# A nanobody against a LytTR family transcriptional regulator

The surface this nanobody covers on its target, a LytTR family transcriptional regulator from Azospirillum doebereinerae, is made of strands, neighbouring loops and a short stretch of helix. It offers aliphatic side chains, aromatic rings and several charges.

Target: MKLPLLRGKATVLIDIADVVCLTAQGHYSQATTSSATSLCPLTLAELERRIGLRLFMRVHRKHLVNLRHVDRVDGRWGLHLSGEQKLRIPIGREKVKIVRRLRAV

Starting nanobody: QVQLQESGGGLVQAGGSLRLSCVASGRIDSSDLFVWFRQAPGKERKFVAAIFPGGTFYAESVKGRFTISRDNAKNTVHLQMNSLKPEDTAVYYCHSLDLDTMEPYWGKGTQVTVSS

Predicted structure:
């Protein structure tokens, strides 16, 4: 599946597997890859519907995270993501039970 | 499929205004992304403004001066350009992306020249 991103000179299609995290930004989303963050003209809800939940997990009301890019879960329920930006994404309170299955693996 | 045709370009003095139009023919979904890009002589093409069902987004260099809008009844996207500067001189391209199929479309461009 390809994701449309606005990059300064064109609309580009990127393989969703290369996206580390999607973050809600009002009526659009920010897509973070290993080296950059770009505007995605789709809402987080629409992205969640199109992607399905096997590769990405909605760990917070504002964050949809690529499970292949989670390096570790810390003791304060933050996800540490791979890539140059070294993002830490907080897990929403109602999502903790879902993420416990990730730590069991 | 979709064809895009820009109009409204021309020569204008600094501080002036122009209104660009992009008429889309063929099937247009209300969920489509429309984008204005511009390319100055000898420069890379750059983002100007976008409109999509979630709203609008502007390059910082045009924010407050340019307004993108859409008239679904006429299948037309507009770029109202106010307080024009010589730095706004470029060919302006209309771009569309169908957000369901991811099919891109480009217009041929319209020249905007802002004299000092």

Residues are numbered sequentially along each chain, not by an antibody scheme. All complexes here are computed models, and every binding outcome is a prediction drawn from them, not a measurement. Each mutant is made from and compared with the best design so far, called the reference.

Mutant 1. F52H alters CDR2 of the starting binder, while L97F and D100I alter CDR3. The start has no reliable pose, so the old residues have no assignable contacts. Against the reference, the mutant is predicted to bind more weakly. It finds no reliable pose either, leaving the result unexplained.

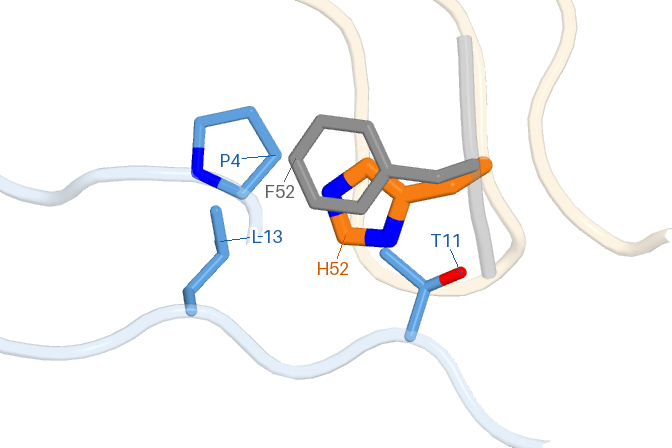
F52H near target P4, T11 and L13 in superimposed models, with the old side chain gray, the new one orange and target residues blue. The close-ups each come from a single predicted structure, whose polar contacts are dashed; only those that persist from model to model count as bonds in the text.

Mutant 2. F52W enlarges a CDR2 ring, F57L removes another, and L97T makes CDR3 more polar, again at positions without known contacts. The binder ends up with worse predicted binding. Its placement remains uncertain, and the start stays the reference.

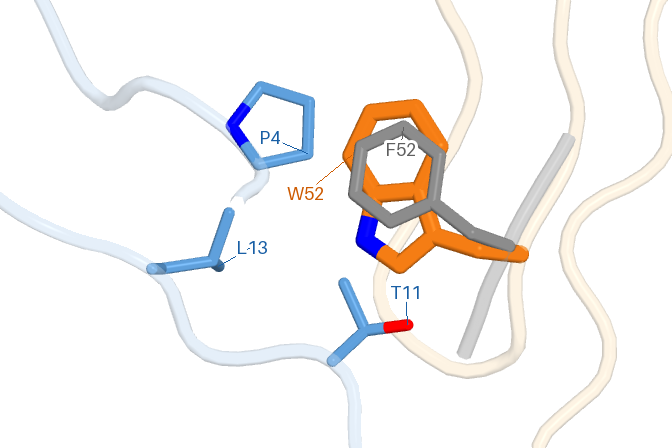
F52W with target P4, T11 and L13, in superimposed models.

Mutant 3. F52R and T56Y in CDR2 accompany P104Q in CDR3, all replacing residues with no established partners. The change greatly helps predicted binding, and this mutant becomes the reference. A definite pose appears. Binder R52 forms a salt bridge with target E46, hydrogen-bonds to the P41 backbone, and meets Y28 through packing and its own backbone. Binder Y56 rests against target H27, and Q104 hydrogen-bonds to the target's T11 backbone. Arginine plausibly suits this site because it serves several partners at once, though the three mutations share the credit.

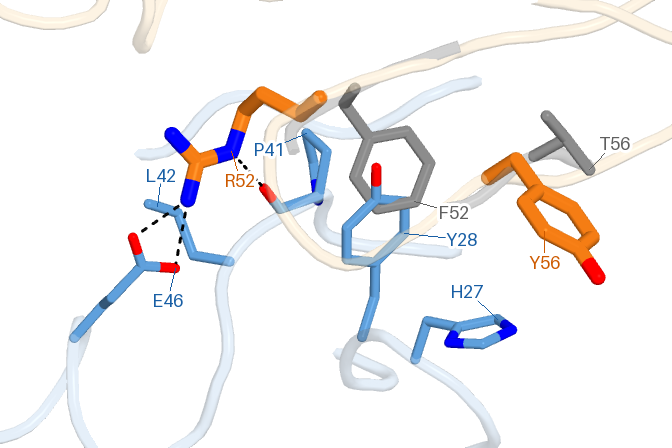
F52R and T56Y with target H27, Y28, P41 and E46.

Mutant 4. R52K, G55W and F57Y all fall in CDR2. Besides the R52 contacts just described, the reference has G55 bonding through its backbone to target Y28, and F57 touching target L39. The set is expected to weaken binding. K52 keeps only the salt bridge. W55 packs against target H27, L39 and P41, and Y57 against Y28 and L39, but the backbone bonds from binder positions 52, 54 and 55 disappear. Extra packing apparently cannot replace them.

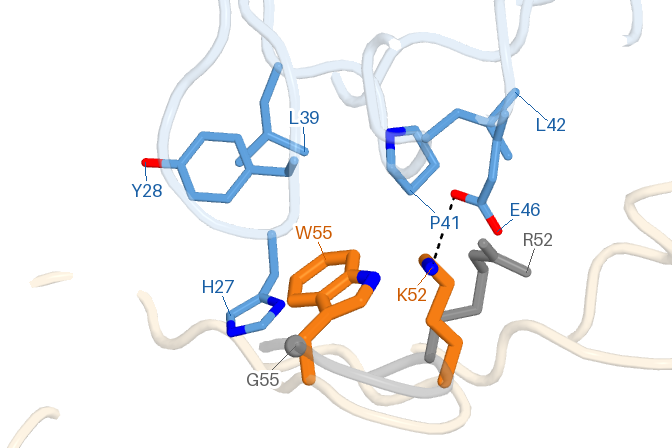
R52K and G55W with target H27, Y28, L39, P41 and E46.

Mutant 5. G55D adds an acid where the binder's backbone bonds to target Y28. H95Q replaces a CDR3 histidine that packs against and hydrogen-bonds to target T11. Compared with the reference, predicted binding is far weaker. No dependable pose remains, perhaps because two separate attachment points are disturbed together.

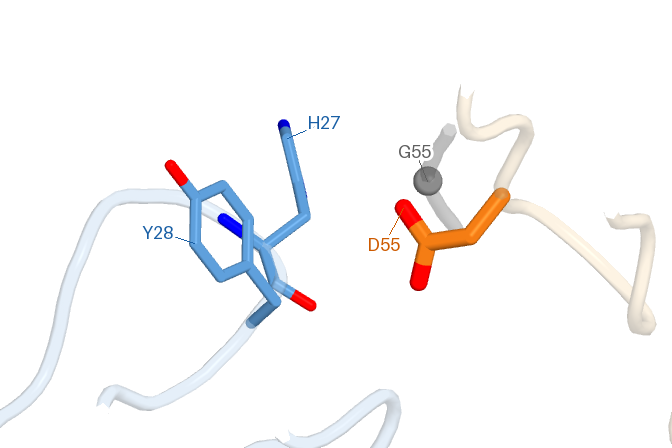
G55D with target H27 and Y28.

Mutant 6. L97V, M102L and Q104H reshape CDR3. Binder L97 touches target P4, M102 touches P4 and L13, and Q104 bonds to the T11 backbone. The binder ends up binding much worse in the prediction, and its pose becomes uncertain. Valine and leucine are still hydrophobic but shorter than the residues they replace, so reach may matter.

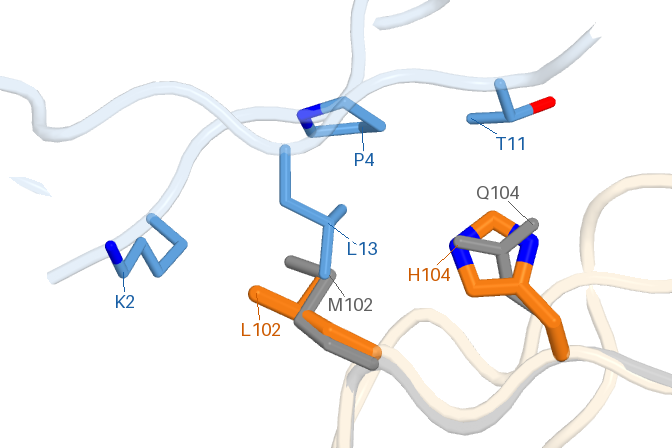
M102L and Q104H with target P4, T11 and L13, in superimposed models.

Mutant 7. F57K replaces the ring against target L39, and L99I alters a CDR3 residue whose backbone bonds to target R50. The pair helps predicted binding and is carried forward. K57 lies against both Y28 and L39, presumably using its hydrocarbon stem. I99 keeps the backbone bond and adds contact with target L42. The broader packing may outweigh a new close approach between the positive charges of binder R52 and target R50.

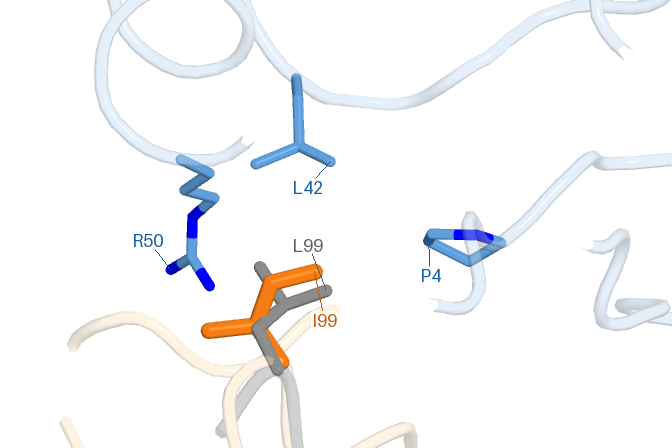
L99I with target P4, L42 and R50.

Mutant 8. R52F alone restores the original phenylalanine, in place of the arginine that engages target Y28, P41 and E46. It is expected to weaken binding. F52 packs against Y28, L39 and P41, but the position loses its salt bridge and hydrogen bonds, and binder G54 and G55 lose their backbone bonds to target H27 and Y28. This isolated change favors arginine, probably because its polar contacts help seat the whole loop.

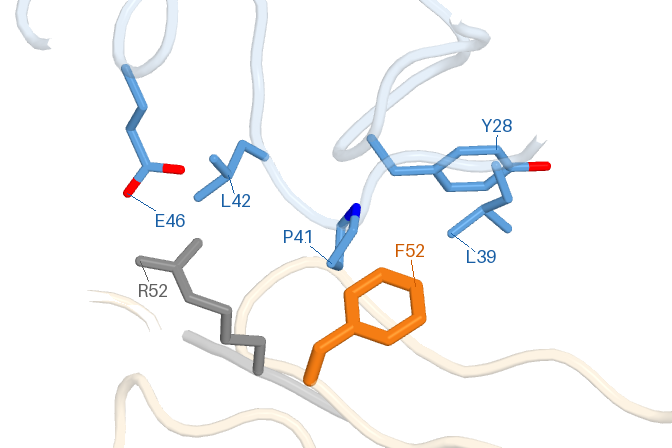
R52F with target Y28, L39, P41 and E46.

Mutant 9. S31V and F34M in CDR1 join P53G in CDR2. None of the old residues touches the target consistently. Relative to the reference, modelled binding is weaker. The new residues make no lasting contacts either. Binder L97 gains packing against target T11 while H95 loses it, and G54 loses its bond to target H27, so the effect may be indirect, through loop shape.

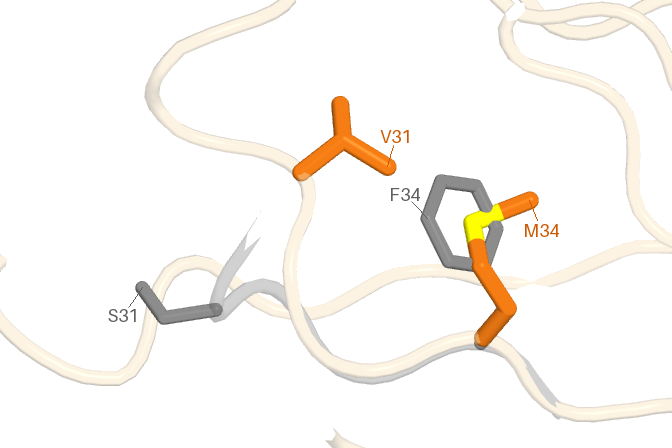
S31V and F34M in superimposed models, with no target residue close enough to draw.

Mutant 10. G55K, L97Q and D100S alter the binder's backbone link to target Y28, its packing against P4, and its salt bridge with R50, respectively. The binder ends up with far worse predicted binding and no credible pose. Losing a charge pair while putting a polar group against proline could be costly, but the individual effects cannot be separated.

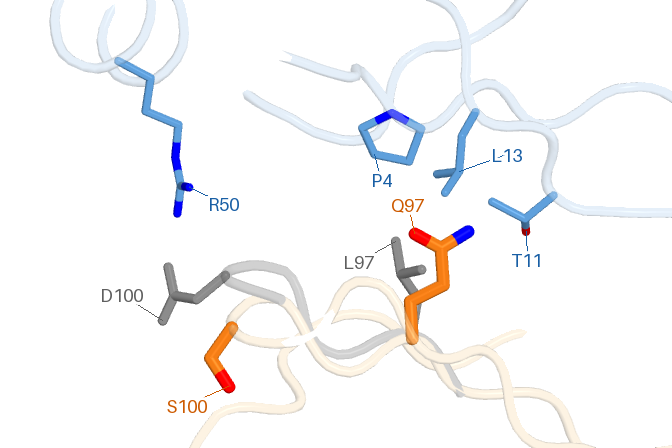
L97Q and D100S with target P4, T11 and R50, in superimposed models.

Mutant 11. S31V, away from the target, is paired with M102F, where methionine touches target P4 and L13. The change hurts predicted binding. Yet F102 keeps both contacts and also reaches target L42 and R50, while binder R52 gains packing against P41. The contacts do not explain this result.

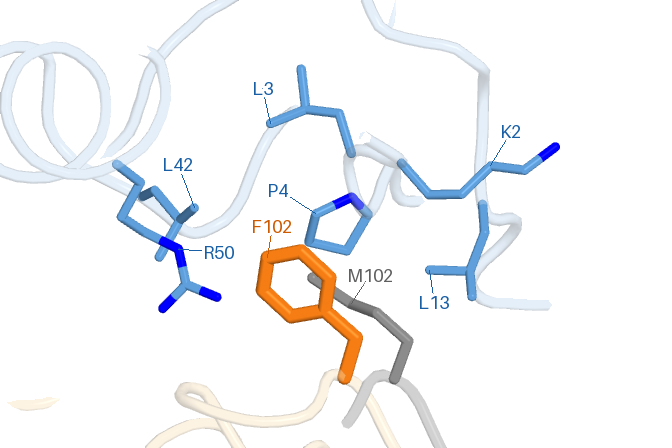
M102F with target P4, L13, L42 and R50.

Mutant 12. L97Y puts a large ring in place of the leucine against target P4, and D100S removes the acid paired with target R50. Together they are expected to weaken binding sharply. The model no longer settles on a pose. Crowding at P4, the missing salt bridge, or both may be responsible.

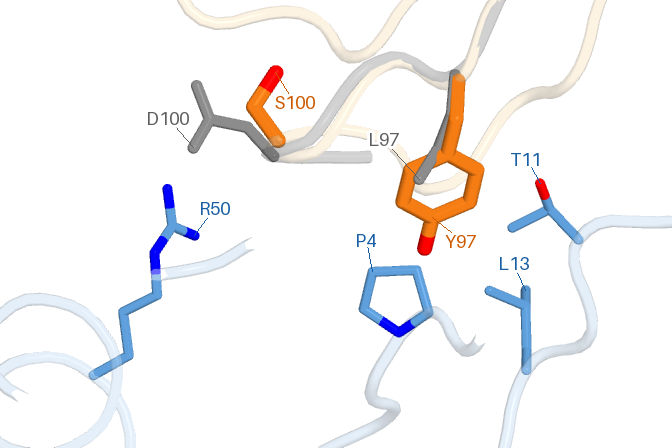
L97Y and D100S with target P4, T11 and R50, in superimposed models.

Mutant 13. G55E and H95N revisit the binder residues that hydrogen-bond to target Y28 and T11. Set against the reference, computed binding is far weaker. As in mutant 5, the pose is lost. Glycine may permit a backbone turn that other residues resist, and an amide may be a poor substitute for the histidine ring.

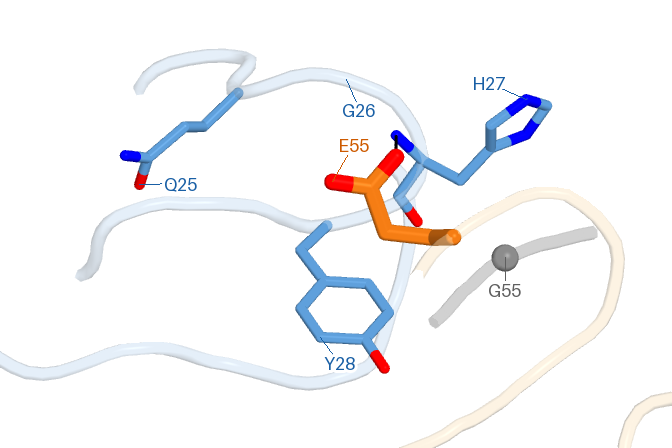
G55E with target Q25, H27 and Y28.

Mutant 14. G54T and Y56T alter CDR2 residues whose backbones bond to target H27 and Y28, respectively. M102K replaces the methionine against target P4 and L13. Predicted binding ends up much worse, with no trustworthy pose. Branched threonines could distort the loop, and lysine brings a charge to a hydrophobic patch.

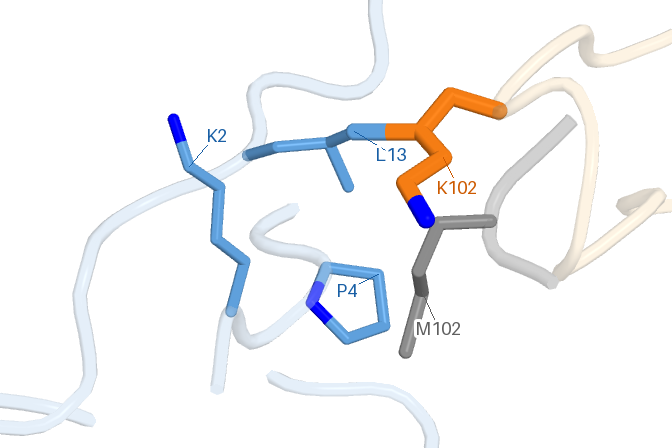
M102K with target K2, P4 and L13.

Mutant 15. P53G and D98N alter residues without steady target contacts, and M102F again replaces the methionine against target P4 and L13. The combination helps predicted binding and becomes the reference. F102 makes the same contacts as in mutant 11, while G53 and N98 make no consistent ones. Binder E44 gains a salt bridge with target K9, and R52 no longer crowds target R50, though G54 loses its bond to H27. P53G and M102F each appeared in a weaker mutant, so their value may depend on the accompanying mutations.

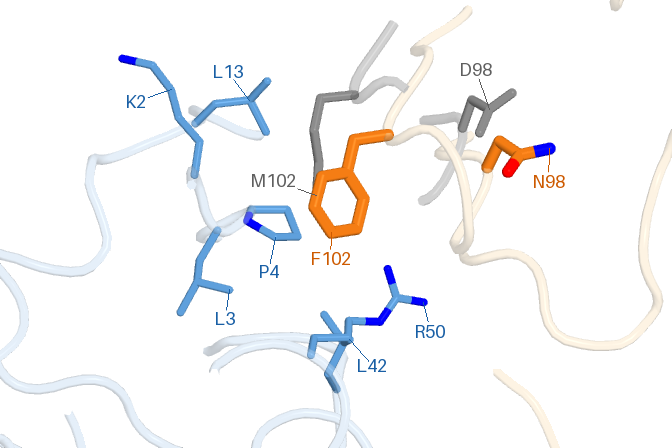
M102F and D98N with target P4, L13, L42 and R50.

Mutant 16. R52Q removes the charge paired with target E46, and G55V adds bulk where the binder's backbone bonds to target Y28. This is expected to weaken binding greatly. Q52 still bonds to the P41 backbone, V55 touches H27 and Y28, and binder V35, F37 and F47 gain contact with target L6. However, the salt bridge and both positions' backbone bonds to Y28 vanish, again suggesting that packing cannot replace these polar links.

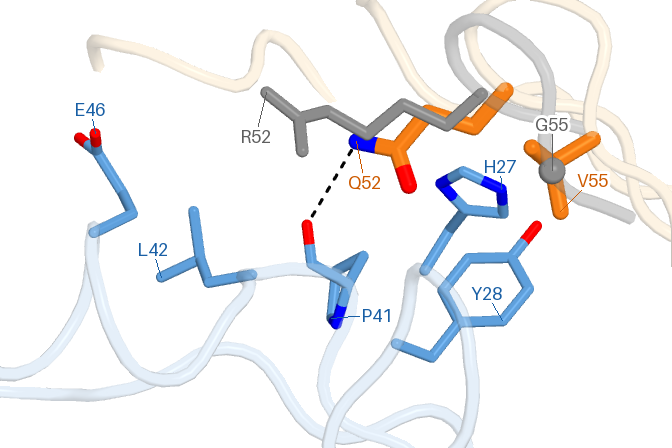
R52Q and G55V with target H27, Y28, P41 and E46.

Mutant 17. L33D replaces a CDR1 leucine against target P41, R52N shortens the residue linking Y28, P41 and E46, and F102K replaces the ring on P4, L13, L42 and R50. Versus the reference, predicted binding is far weaker. No convincing pose survives, plausibly because two hydrophobic contacts become charged while a salt bridge is removed.

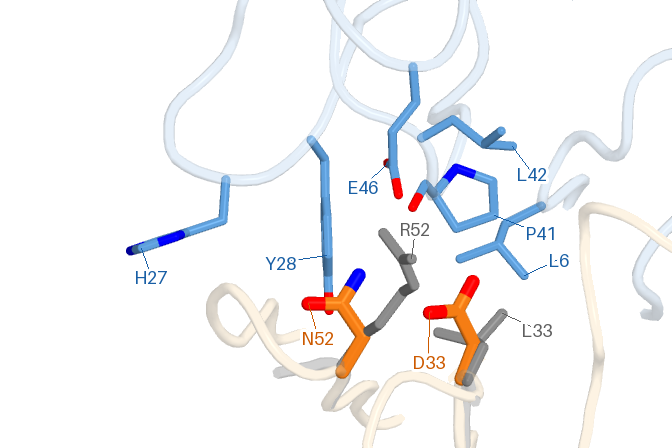
R52N and L33D with target Y28, P41 and E46, in superimposed models.

Mutant 18. Q104H alone replaces a glutamine that packs against target T11 and bonds to its backbone. The binder ends up with better predicted binding, and the mutation is kept. H104 has no steady target contact. Elsewhere, binder V35 gains target L6, and Y56 gains packing against H27 and a backbone bond to Y28, while the E44 salt bridge, the R52 packing against Y28 and the I99 backbone bond are lost. The benefit may come from a shift in seating. It also suggests that mutant 6 suffered mainly from its other mutations.

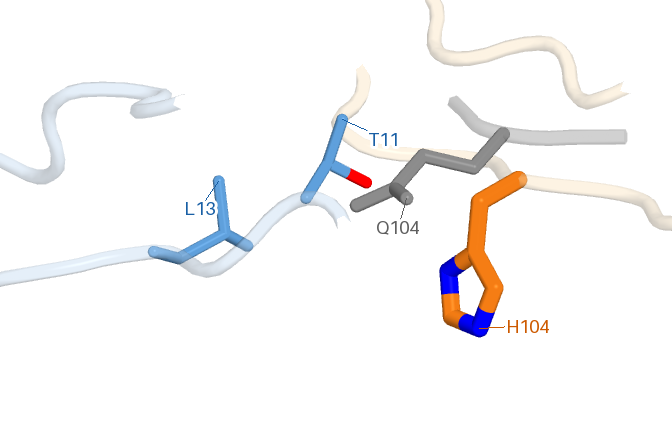
Q104H with target T11 and L13.

Mutant 18 is the best design overall, with a confidently modelled interface and far better predicted binding than the start. It carries F52R, P53G, T56Y, F57K, D98N, L99I, M102F and P104H.

Final nanobody: QVQLQESGGGLVQAGGSLRLSCVASGRIDSSDLFVWFRQAPGKERKFVAAIRGGGYKYAESVKGRFTISRDNAKNTVHLQMNSLKPEDTAVYYCHSLNIDTFEHYWGKGTQVTVSS

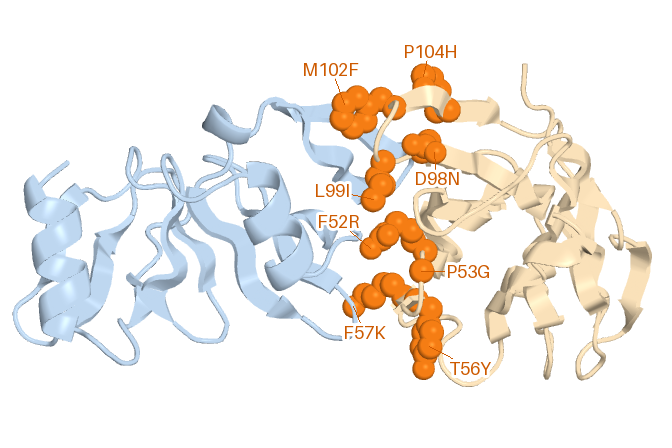
The final complex, with the target pale blue, the binder pale orange and side chains that differ from the start as orange spheres.

The predictions favor a binder whose CDR2 holds the target's H27 and Y28 loop. Arginine at binder position 52 pairs with target E46 and bonds to the P41 backbone, G55 and Y56 supply backbone hydrogen bonds to Y28, and K57 lies along Y28 and L39.

In CDR3, they favor histidine at 95 against target T11, an acid at 100 opposite R50, and hydrophobic side chains at 97, 99 and 102, which together cover P4, L13 and L42. Position 104 needs no direct contact. Binder L33 covers target P41, while V35, F37, R45 and F47 meet the stretch from target L6 to A10.

The predictions argue against replacing R52, adding a side chain at 55, changing H95 or L97, removing the acid at 100, or putting a charge at 102. Apart from R52F, these warnings rest on combined mutations, so they apply less certainly to any one position.